The surface this nanobody covers has two parts: a set of strands and loops in which acidic side chains lie beside a hydrophobic patch, and a neighboring helical stretch that also mixes nonpolar and acidic residues. It belongs to a HicB-like antitoxin domain-containing protein from a toxin-antitoxin system of Bacillota.

The target sequence, which may be one domain of the protein: MKKDCYVYPAIFTYEDDGISVEFPDLPGCLTCADTTEEAIKMAKEALGLHLYGIEEENETLPVASNIRDLSLEKNQIPILIDIEF

The starting nanobody (VHH): EVQLLESGGGEVQPGGSLRLSCAASGFTFSSYYMSWYRQAPGKQREWVSTILSKSLTSYAESVKGRFTISRDNAKNTLYLQMSSLRAEDTAVYYCAKEYPISGRAFSIRTAFEYWGQGTLVTVKP

A model of the two together, with the target as the first chain:
Amino acid sequence: MKKDCYVYPAIFTYEDDGISVEFPDLPGCLTCADTTEEAIKMAKEALGLHLYGIEEENETLPVASNIRDLSLEKNQIPILIDIEF
Amino acid sequence: EVQLLESGGGEVQPGGSLRLSCAASGFTFSSYYMSWYRQAPGKQREWVSTILSKSLTSYAESVKGRFTISRDNAKNTLYLQMSSLRAEDTAVYYCAKEYPISGRAFSIRTAFEYWGQGTLVTVKP
């Protein structure tokens, strides 16, 4: 794994039974939590797992979407999630 | 031993609907994230949807608004309601057991998965 900083927008969806997190540029990179703070921590972990998996398969990392271009529902907020290797 | 048995596939016209089922056994079904994947002839496996909890679901962009994942923990059954089907949805659909829910962070790139045998969905051209 190269030492780099990666930033991807995540969509946080707020429901009665918790918060789900998904990355529009990283299909299948997911988490959930009961609080926003916990969801941010878990989103960083999910991002790390996903990017590691992409690099293990020798694939090119996708280009991150602009957070301002995301289509959001009423119960969703976008958060930029970063990790460093 | 983990067993996953998909059913409900078949032939359908474009715009039609099908409901897939996956009967699960050999593990505590309610404790695991569950997913649907599909594989069209000559193509790599494609993630379709994951259910994290009753209302915490995520979908591949190609199926959003057309497919609905759900689960019935009392019956140990995972479902995929498919509507507005298109020719490109033709594939073998697989049910998958993912991480325990207590793990929370999930990536289809690093998950260990158990797969069913699959059920064929054919959408006529």

All structures and binding outcomes here are computational predictions, not measurements. Residues are numbered sequentially along each chain, not by an antibody scheme. Each mutant is made from the best nanobody so far, called the parent, and compared with it. At the start, the binder's CDR2 lies against the target's strands, while CDR3 pairs with the target's backbone and reaches across the helical stretch.

## Mutant 1: positions 33 and 56

Tyr33 to Phe in CDR1, together with Leu56 to Ser in CDR2, ranks lower than the parent. Either ring at position 33 only grazes the target. Leu56 rests against the target's Glu15, Gly18 and Ser20, whereas serine makes only glancing contacts, and the binder's Ser58 trades its hydrogen bond to target Glu22 for one to the Gly28 backbone. Lost packing is a plausible cause, although this pair cannot separate the two replacements.

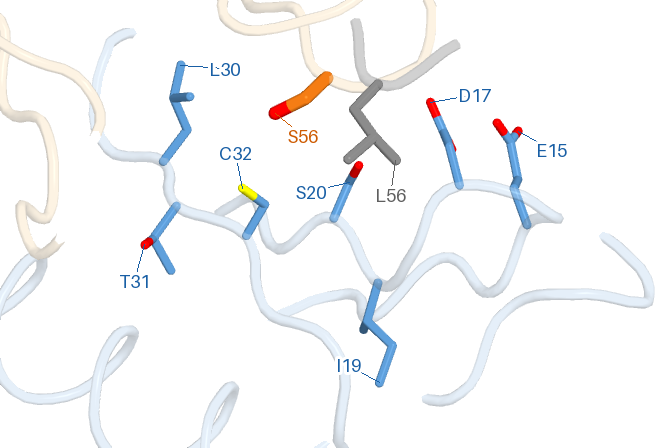
Leu56 to Ser, with the old side chain gray, the new one orange, and target residues including Glu15, Ser20 and Cys32 blue. These views use one predicted model apiece and draw its polar contacts as dashes; the text goes by what most predictions agree on, which may be fewer bonds.

## Mutant 2: positions 107 and 110

Combining Ser107 to Gln and Thr110 to Tyr in CDR3 is computed to be unfavorable. Glutamine keeps serine's contacts with the target's Leu49 and His50, and tyrosine settles against target Leu49 and Tyr52, which threonine hardly reaches. Elsewhere, binder Ser55 and Ser58 switch hydrogen-bond partners, and binder Arg104 loses its backbone bond to target Thr31. These disturbances may outweigh the added packing.

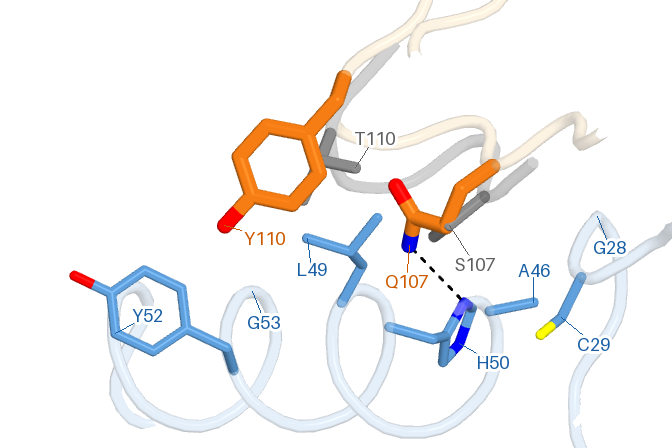
Ser107 to Gln and Thr110 to Tyr beside the target's Leu49, His50 and Tyr52.

## Mutant 3: position 58

Ser58 to Met in CDR2 is strongly disfavored by the calculation. Serine touches the target's Leu30 and donates a hydrogen bond to its Glu22. Methionine contacts both but cannot supply that bond, which probably leaves a carboxylate against a nonpolar neighbor.

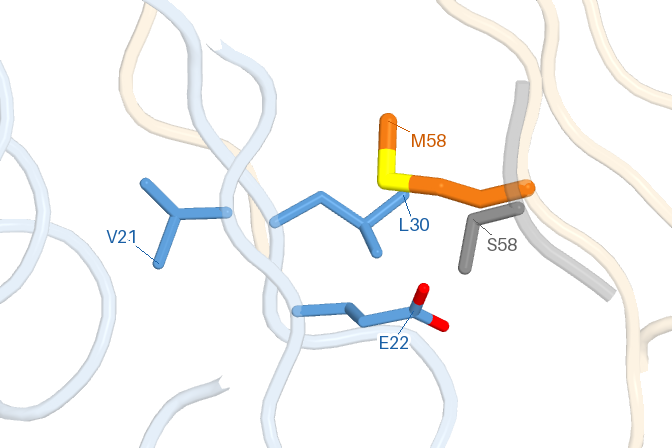
Ser58 to Met with the target's Val21, Glu22 and Leu30.

## Mutant 4: position 52

Leu52 to Met in CDR2 is predicted to bind more tightly, and this mutant becomes the parent. Leucine lies against the target's Leu30, Thr31 and Cys32, while methionine here keeps only Cys32. A flexible, unbranched chain may fit the strand more comfortably, but the contacts do not explain the gain.

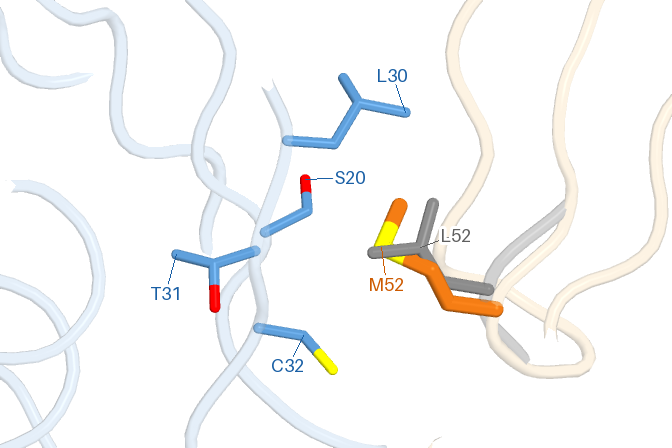
Leu52 to Met near the target's Leu30, Thr31 and Cys32.

## Mutant 5: position 104

Arg104 to Tyr in CDR3 ranks about level with the parent, so arginine stays. Both residues make a backbone hydrogen bond to the target's Thr31. Such a bond needs no particular side chain, which may explain the tolerance.

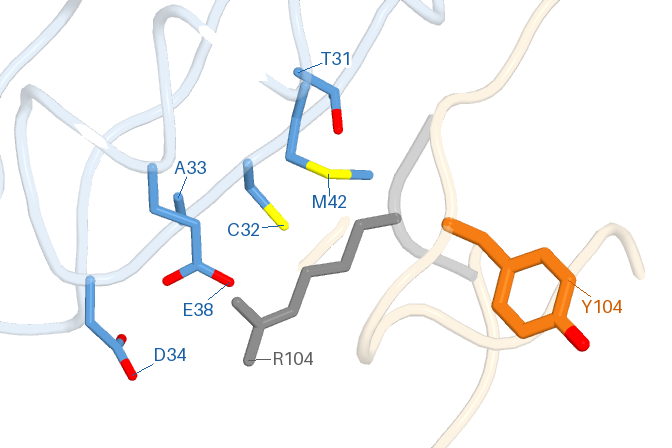
Arg104 to Tyr with target residues including Thr31, Asp34 and Glu38.

## Mutant 6: position 56

Leu56 to Ser, now on its own, underperforms in silico. In this parent, leucine fits against the target's Glu15, Asp17 through Ser20, and Cys32. Serine just brushes Ser20, suggesting that it is too small to fill the space.

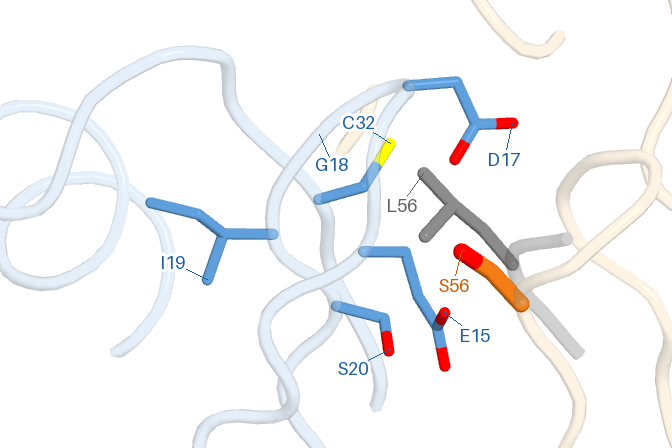
Leu56 to Ser among the target's Glu15, Asp17 through Ser20, and Cys32.

## Mutant 7: positions 104 and 108

The calculation disfavors Arg104 to Thr paired with Ile108 to Leu, both in CDR3. Threonine loses the backbone hydrogen bond to target Thr31, so the side chain may influence that bond after all. Leucine preserves isoleucine's packing and backbone pairing with target Gly28. Either replacement could be responsible.

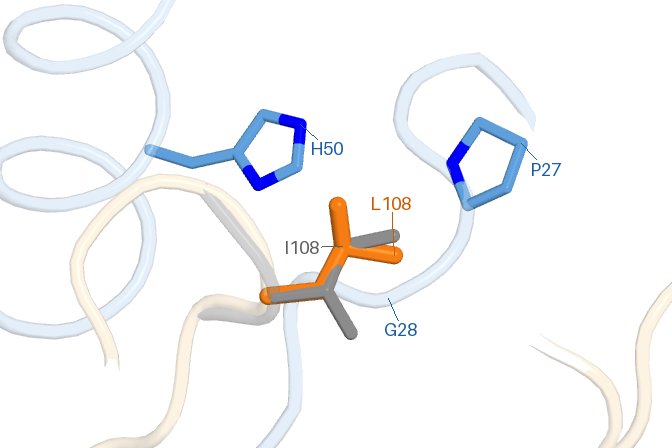
Ile108 to Leu beside the target's Pro27, Gly28 and His50.

## Mutant 8: position 58

With Ser58 to Asn, the nanobody is predicted to bind more weakly. Asparagine retains the contacts with target Glu22 and Leu30 and adds a hydrogen bond to the Gly28 backbone. However, binder Ser53 and Ser55 lose hydrogen bonds to target Asp17, and Ser55 comes away from target Glu15. Accommodating the larger residue seems to shift the rest of CDR2.

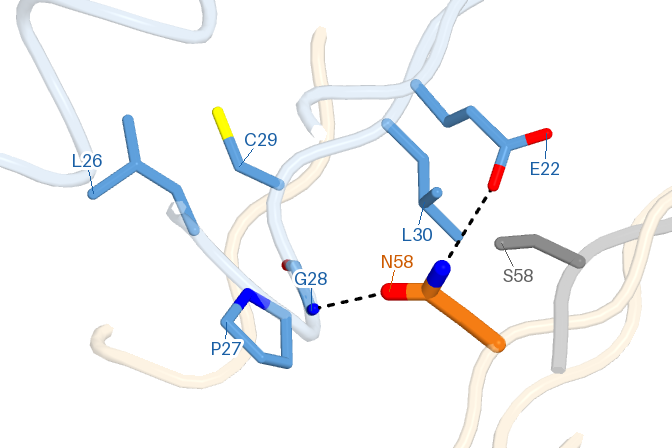
Ser58 to Asn with target residues including Glu22, Gly28 and Leu30.

## Mutant 9: position 108

Ile108 to Leu alone ranks lower, so it could account for the outcome of mutant 7. Both isomers touch the target's Gly28 and pair with its backbone, and binder Phe106 even gains contact with that glycine. The contacts leave the loss unexplained, though isoleucine's branching near the backbone may help keep this segment extended.

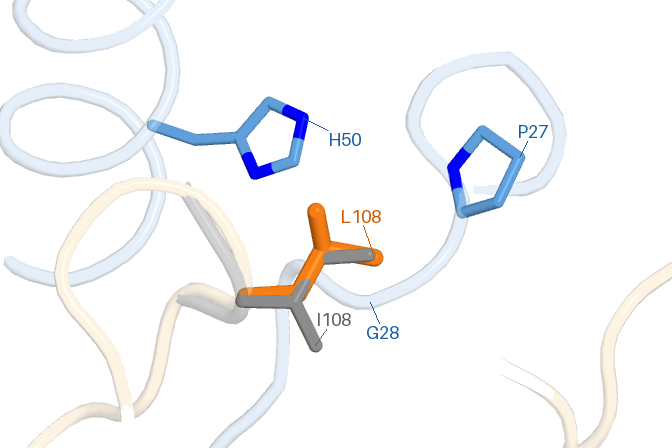
Ile108 to Leu with the target's Pro27, Gly28 and His50.

## Mutant 10: position 109

Arg109 to Tyr in CDR3 leaves the ranking essentially unchanged and is not kept. Arginine lies along the target's His50, Gly53 and Ile54 and forms salt bridges with Glu57 and Glu59. Tyrosine covers the same residues and hydrogen-bonds to Glu59, apparently making up for the missing charge.

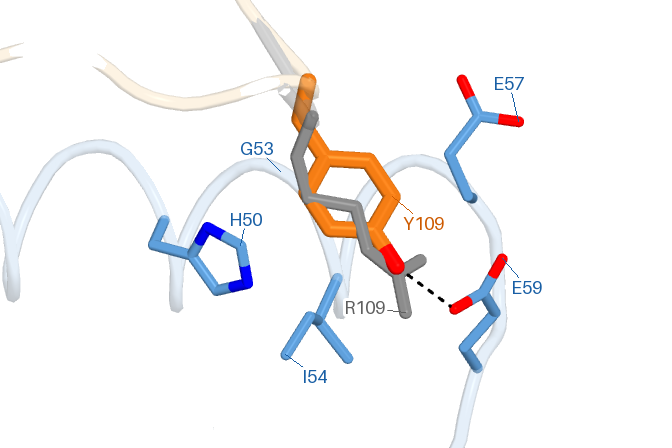
Arg109 to Tyr along the target's His50, Gly53, Ile54, Glu57 and Glu59.

## Mutant 11: positions 56 and 108

Leu56 to Arg with Ile108 to Met is computed to be highly unfavorable. Arginine forms a salt bridge with target Asp17 but gives up most of leucine's packing, while binder Ser53 and Ser55 lose hydrogen bonds to that aspartate. Methionine keeps the contacts with target Gly28 and also reaches His50. The disruption of CDR2 looks the likelier cause, but neither replacement is tested alone.

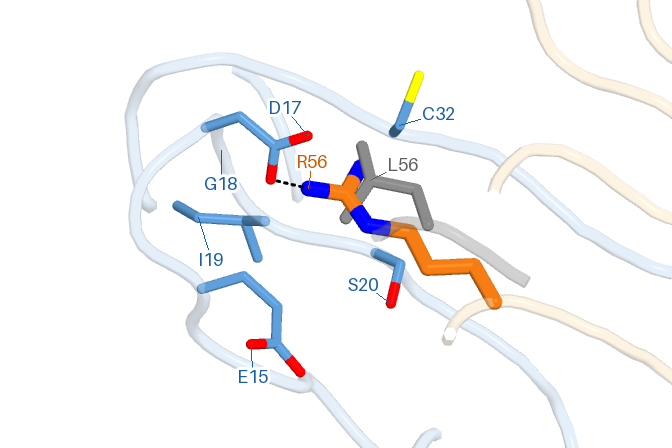
Leu56 to Arg near target residues including Glu15, Asp17 and Ser20.

## Mutant 12: position 105

Ala105 to Leu in CDR3 underperforms the parent in silico. Alanine sits against the target's helical Glu45 and Ala46, and leucine keeps both while extending to Met42. No lost contact explains the result; the larger side chain may crowd a space suited to a methyl group.

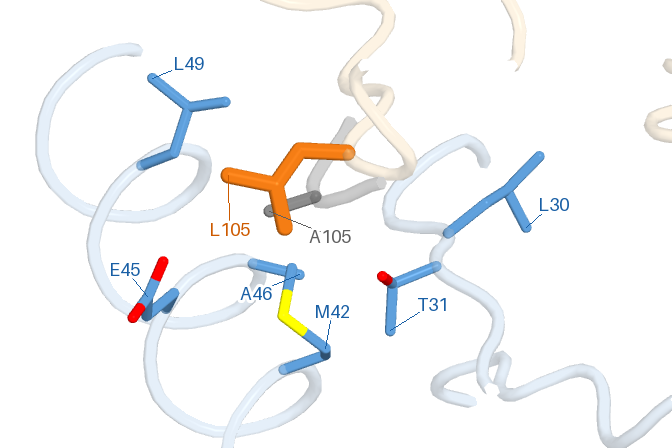
Ala105 to Leu beside target residues including Met42, Glu45 and Ala46.

## Mutant 13: positions 29 and 98

Phe29 to Leu in CDR1, together with Glu98 to Thr in CDR3, is favored by the calculation, and both pass into the new parent. Neither position is in lasting contact with the target before or after, so the interface offers no explanation. Altered loop support or less negative charge near an acidic target might contribute, and neither replacement can be credited alone.

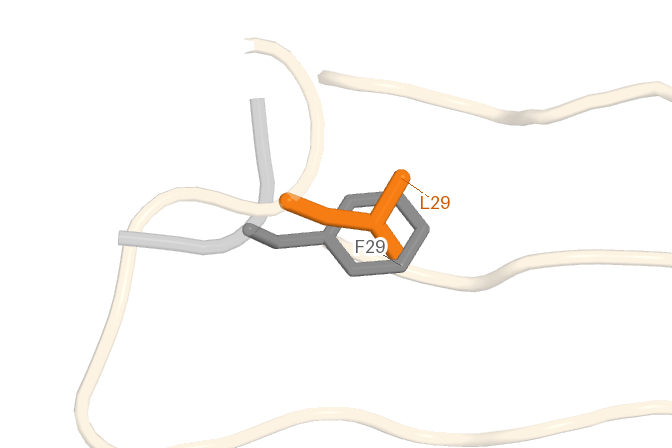
Phe29 to Leu, with no target residue near enough to be drawn.

## Mutant 14: position 56

In the new parent, Leu56 to Ser ranks far lower. Leucine's packing against the target's Glu15, Gly18, Ile19 and Ser20 shrinks to a faint touch on Ser20, and binder Lys54 loses a backbone hydrogen bond to target Asp17. The repeated outcome suggests that leucine's bulk helps seat CDR2.

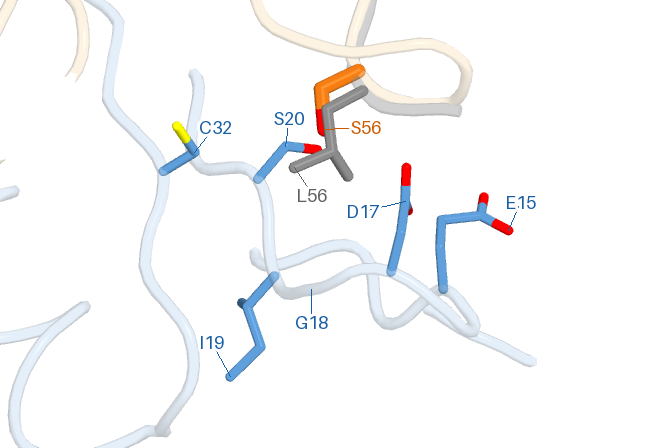
Leu56 to Ser with target residues including Glu15, Gly18, Ile19 and Ser20.

## Mutant 15: position 103

Gly103 to Met in CDR3 is predicted to bind much more weakly. Glycine lightly touches the target's Met42, whereas methionine finds no stable partner. Binder Arg104 gains contact with target Met42, and binder Met52 loses contact with target Thr31. These changes seem small for so large a drop, so the loop may need a backbone shape that glycine adopts more easily.

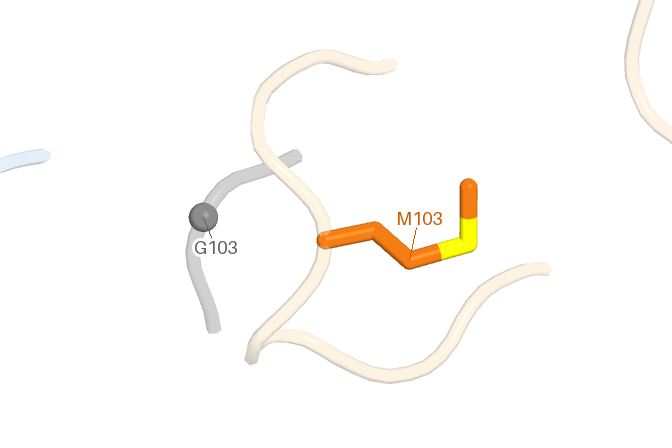
Gly103 to Met, with no target residue close enough to appear.

## Mutant 16: position 107

The calculation strongly disfavors Ser107 to Tyr. Serine nestles against the target's Leu49 and His50 and hydrogen-bonds to the histidine; tyrosine contacts His50 and Gly53 without that bond. Backbone hydrogen bonds from binder Arg104 and Phe106 to target Thr31 and Leu30 also vanish. As the glutamine in mutant 2 hints, bulk here may lift CDR3 off the strand.

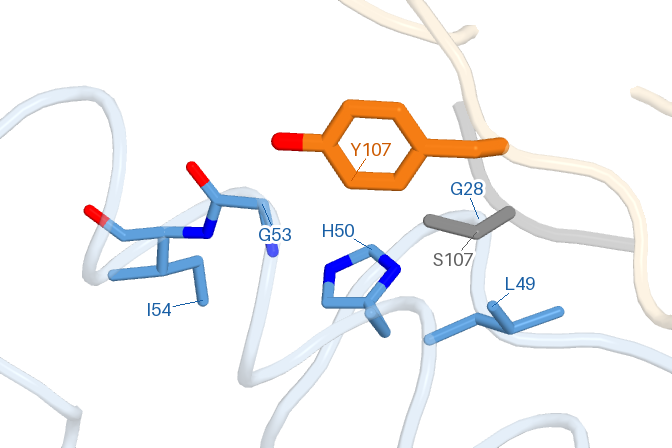
Ser107 to Tyr near target residues including Leu49, His50 and Gly53.

## Mutant 17: position 99

Tyr99 to Glu in CDR3 outperforms the parent in silico and is carried forward. Neither residue touches the target consistently, but binder Arg104 gains a salt bridge with target Glu38. The benefit is probably indirect, perhaps through the positioning of the loop. Because this replacement adds negative charge, net charge alone is a doubtful explanation for mutant 13.

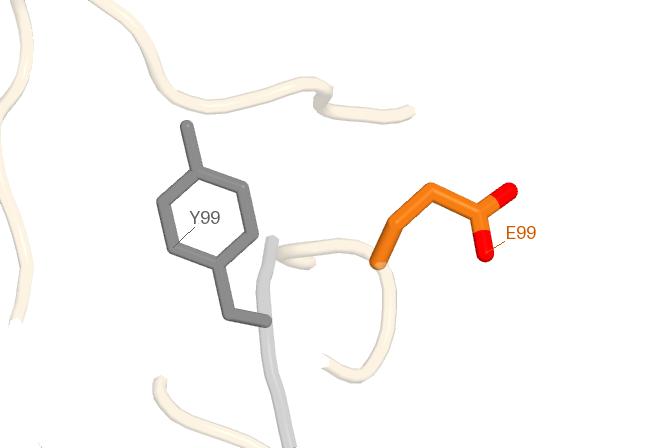
Tyr99 to Glu, with no target residue within drawing distance.

## Mutant 18: position 58

Ser58 to His ranks far below the parent. The ring spreads over the target's Ser20, Val21, Glu22 and Leu30, but serine's hydrogen bond to Glu22 is gone. A new salt bridge from binder Lys64 to that glutamate evidently fails to compensate. As with methionine, the cost probably comes from adding bulk while losing the bond.

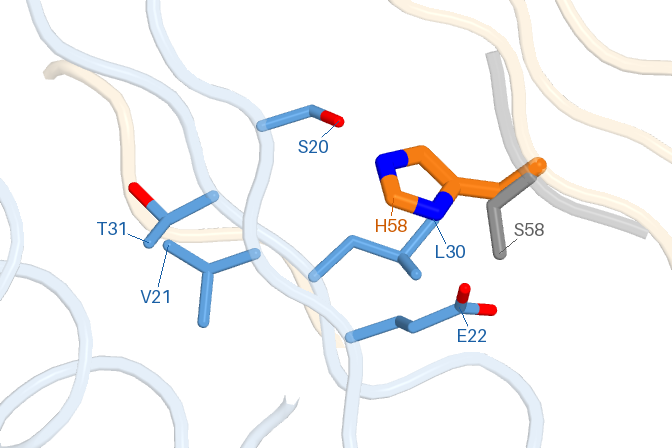
Ser58 to His with target residues including Ser20, Glu22 and Leu30.

## The final design and what the target wants

The best design overall is mutant 17, which carries Phe29 to Leu, Leu52 to Met, Glu98 to Thr and Tyr99 to Glu. It ranks far higher than the starting nanobody, and its interface is predicted with confidence.

Its sequence: EVQLLESGGGEVQPGGSLRLSCAASGFTLSSYYMSWYRQAPGKQREWVSTIMSKSLTSYAESVKGRFTISRDNAKNTLYLQMSSLRAEDTAVYYCAKTEPISGRAFSIRTAFEYWGQGTLVTVKP

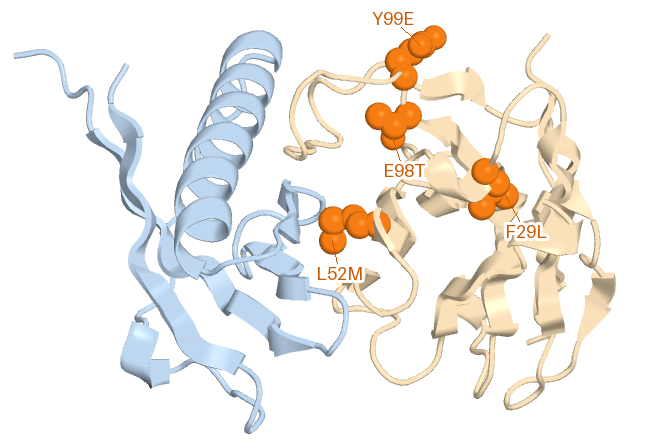
The whole final complex, with the target pale blue, the binder pale orange, and side chains that differ from the start as orange spheres.

On the target's strands, the predictions favor nonpolar packing flanked by small hydrogen-bond donors. Binder Met52 covers target Leu30 through Cys32, and binder Leu56 fills the space by target Glu15, Gly18, Ile19 and Ser20. The binder's Ser53 and Ser55 bond to target Asp17, and its Ser58 bonds to target Glu22. Binder Tyr33 and Thr50, along with framework residue Trp47, add further packing.

In CDR3, the predictions favor keeping the backbone hydrogen bonds from binder Arg104, Phe106 and Ile108 to target Thr31, Leu30 and Gly28, with small residues at binder positions 103, 105 and 107 and isoleucine over leucine at 108. In the final model, binder Arg104 pairs with target Asp34 and Glu38, and binder Arg109 with target Glu57 and Glu59, although tyrosine does about as well at either position in an earlier parent.

The calculations argue against shrinking the binder's Leu56 to serine or enlarging its Ser58, Gly103, Ala105 or Ser107, even when doing so adds contacts. They favor preserving this close fit, with gains coming from a conservative replacement at position 52 and from loop positions that make no steady contact with the target.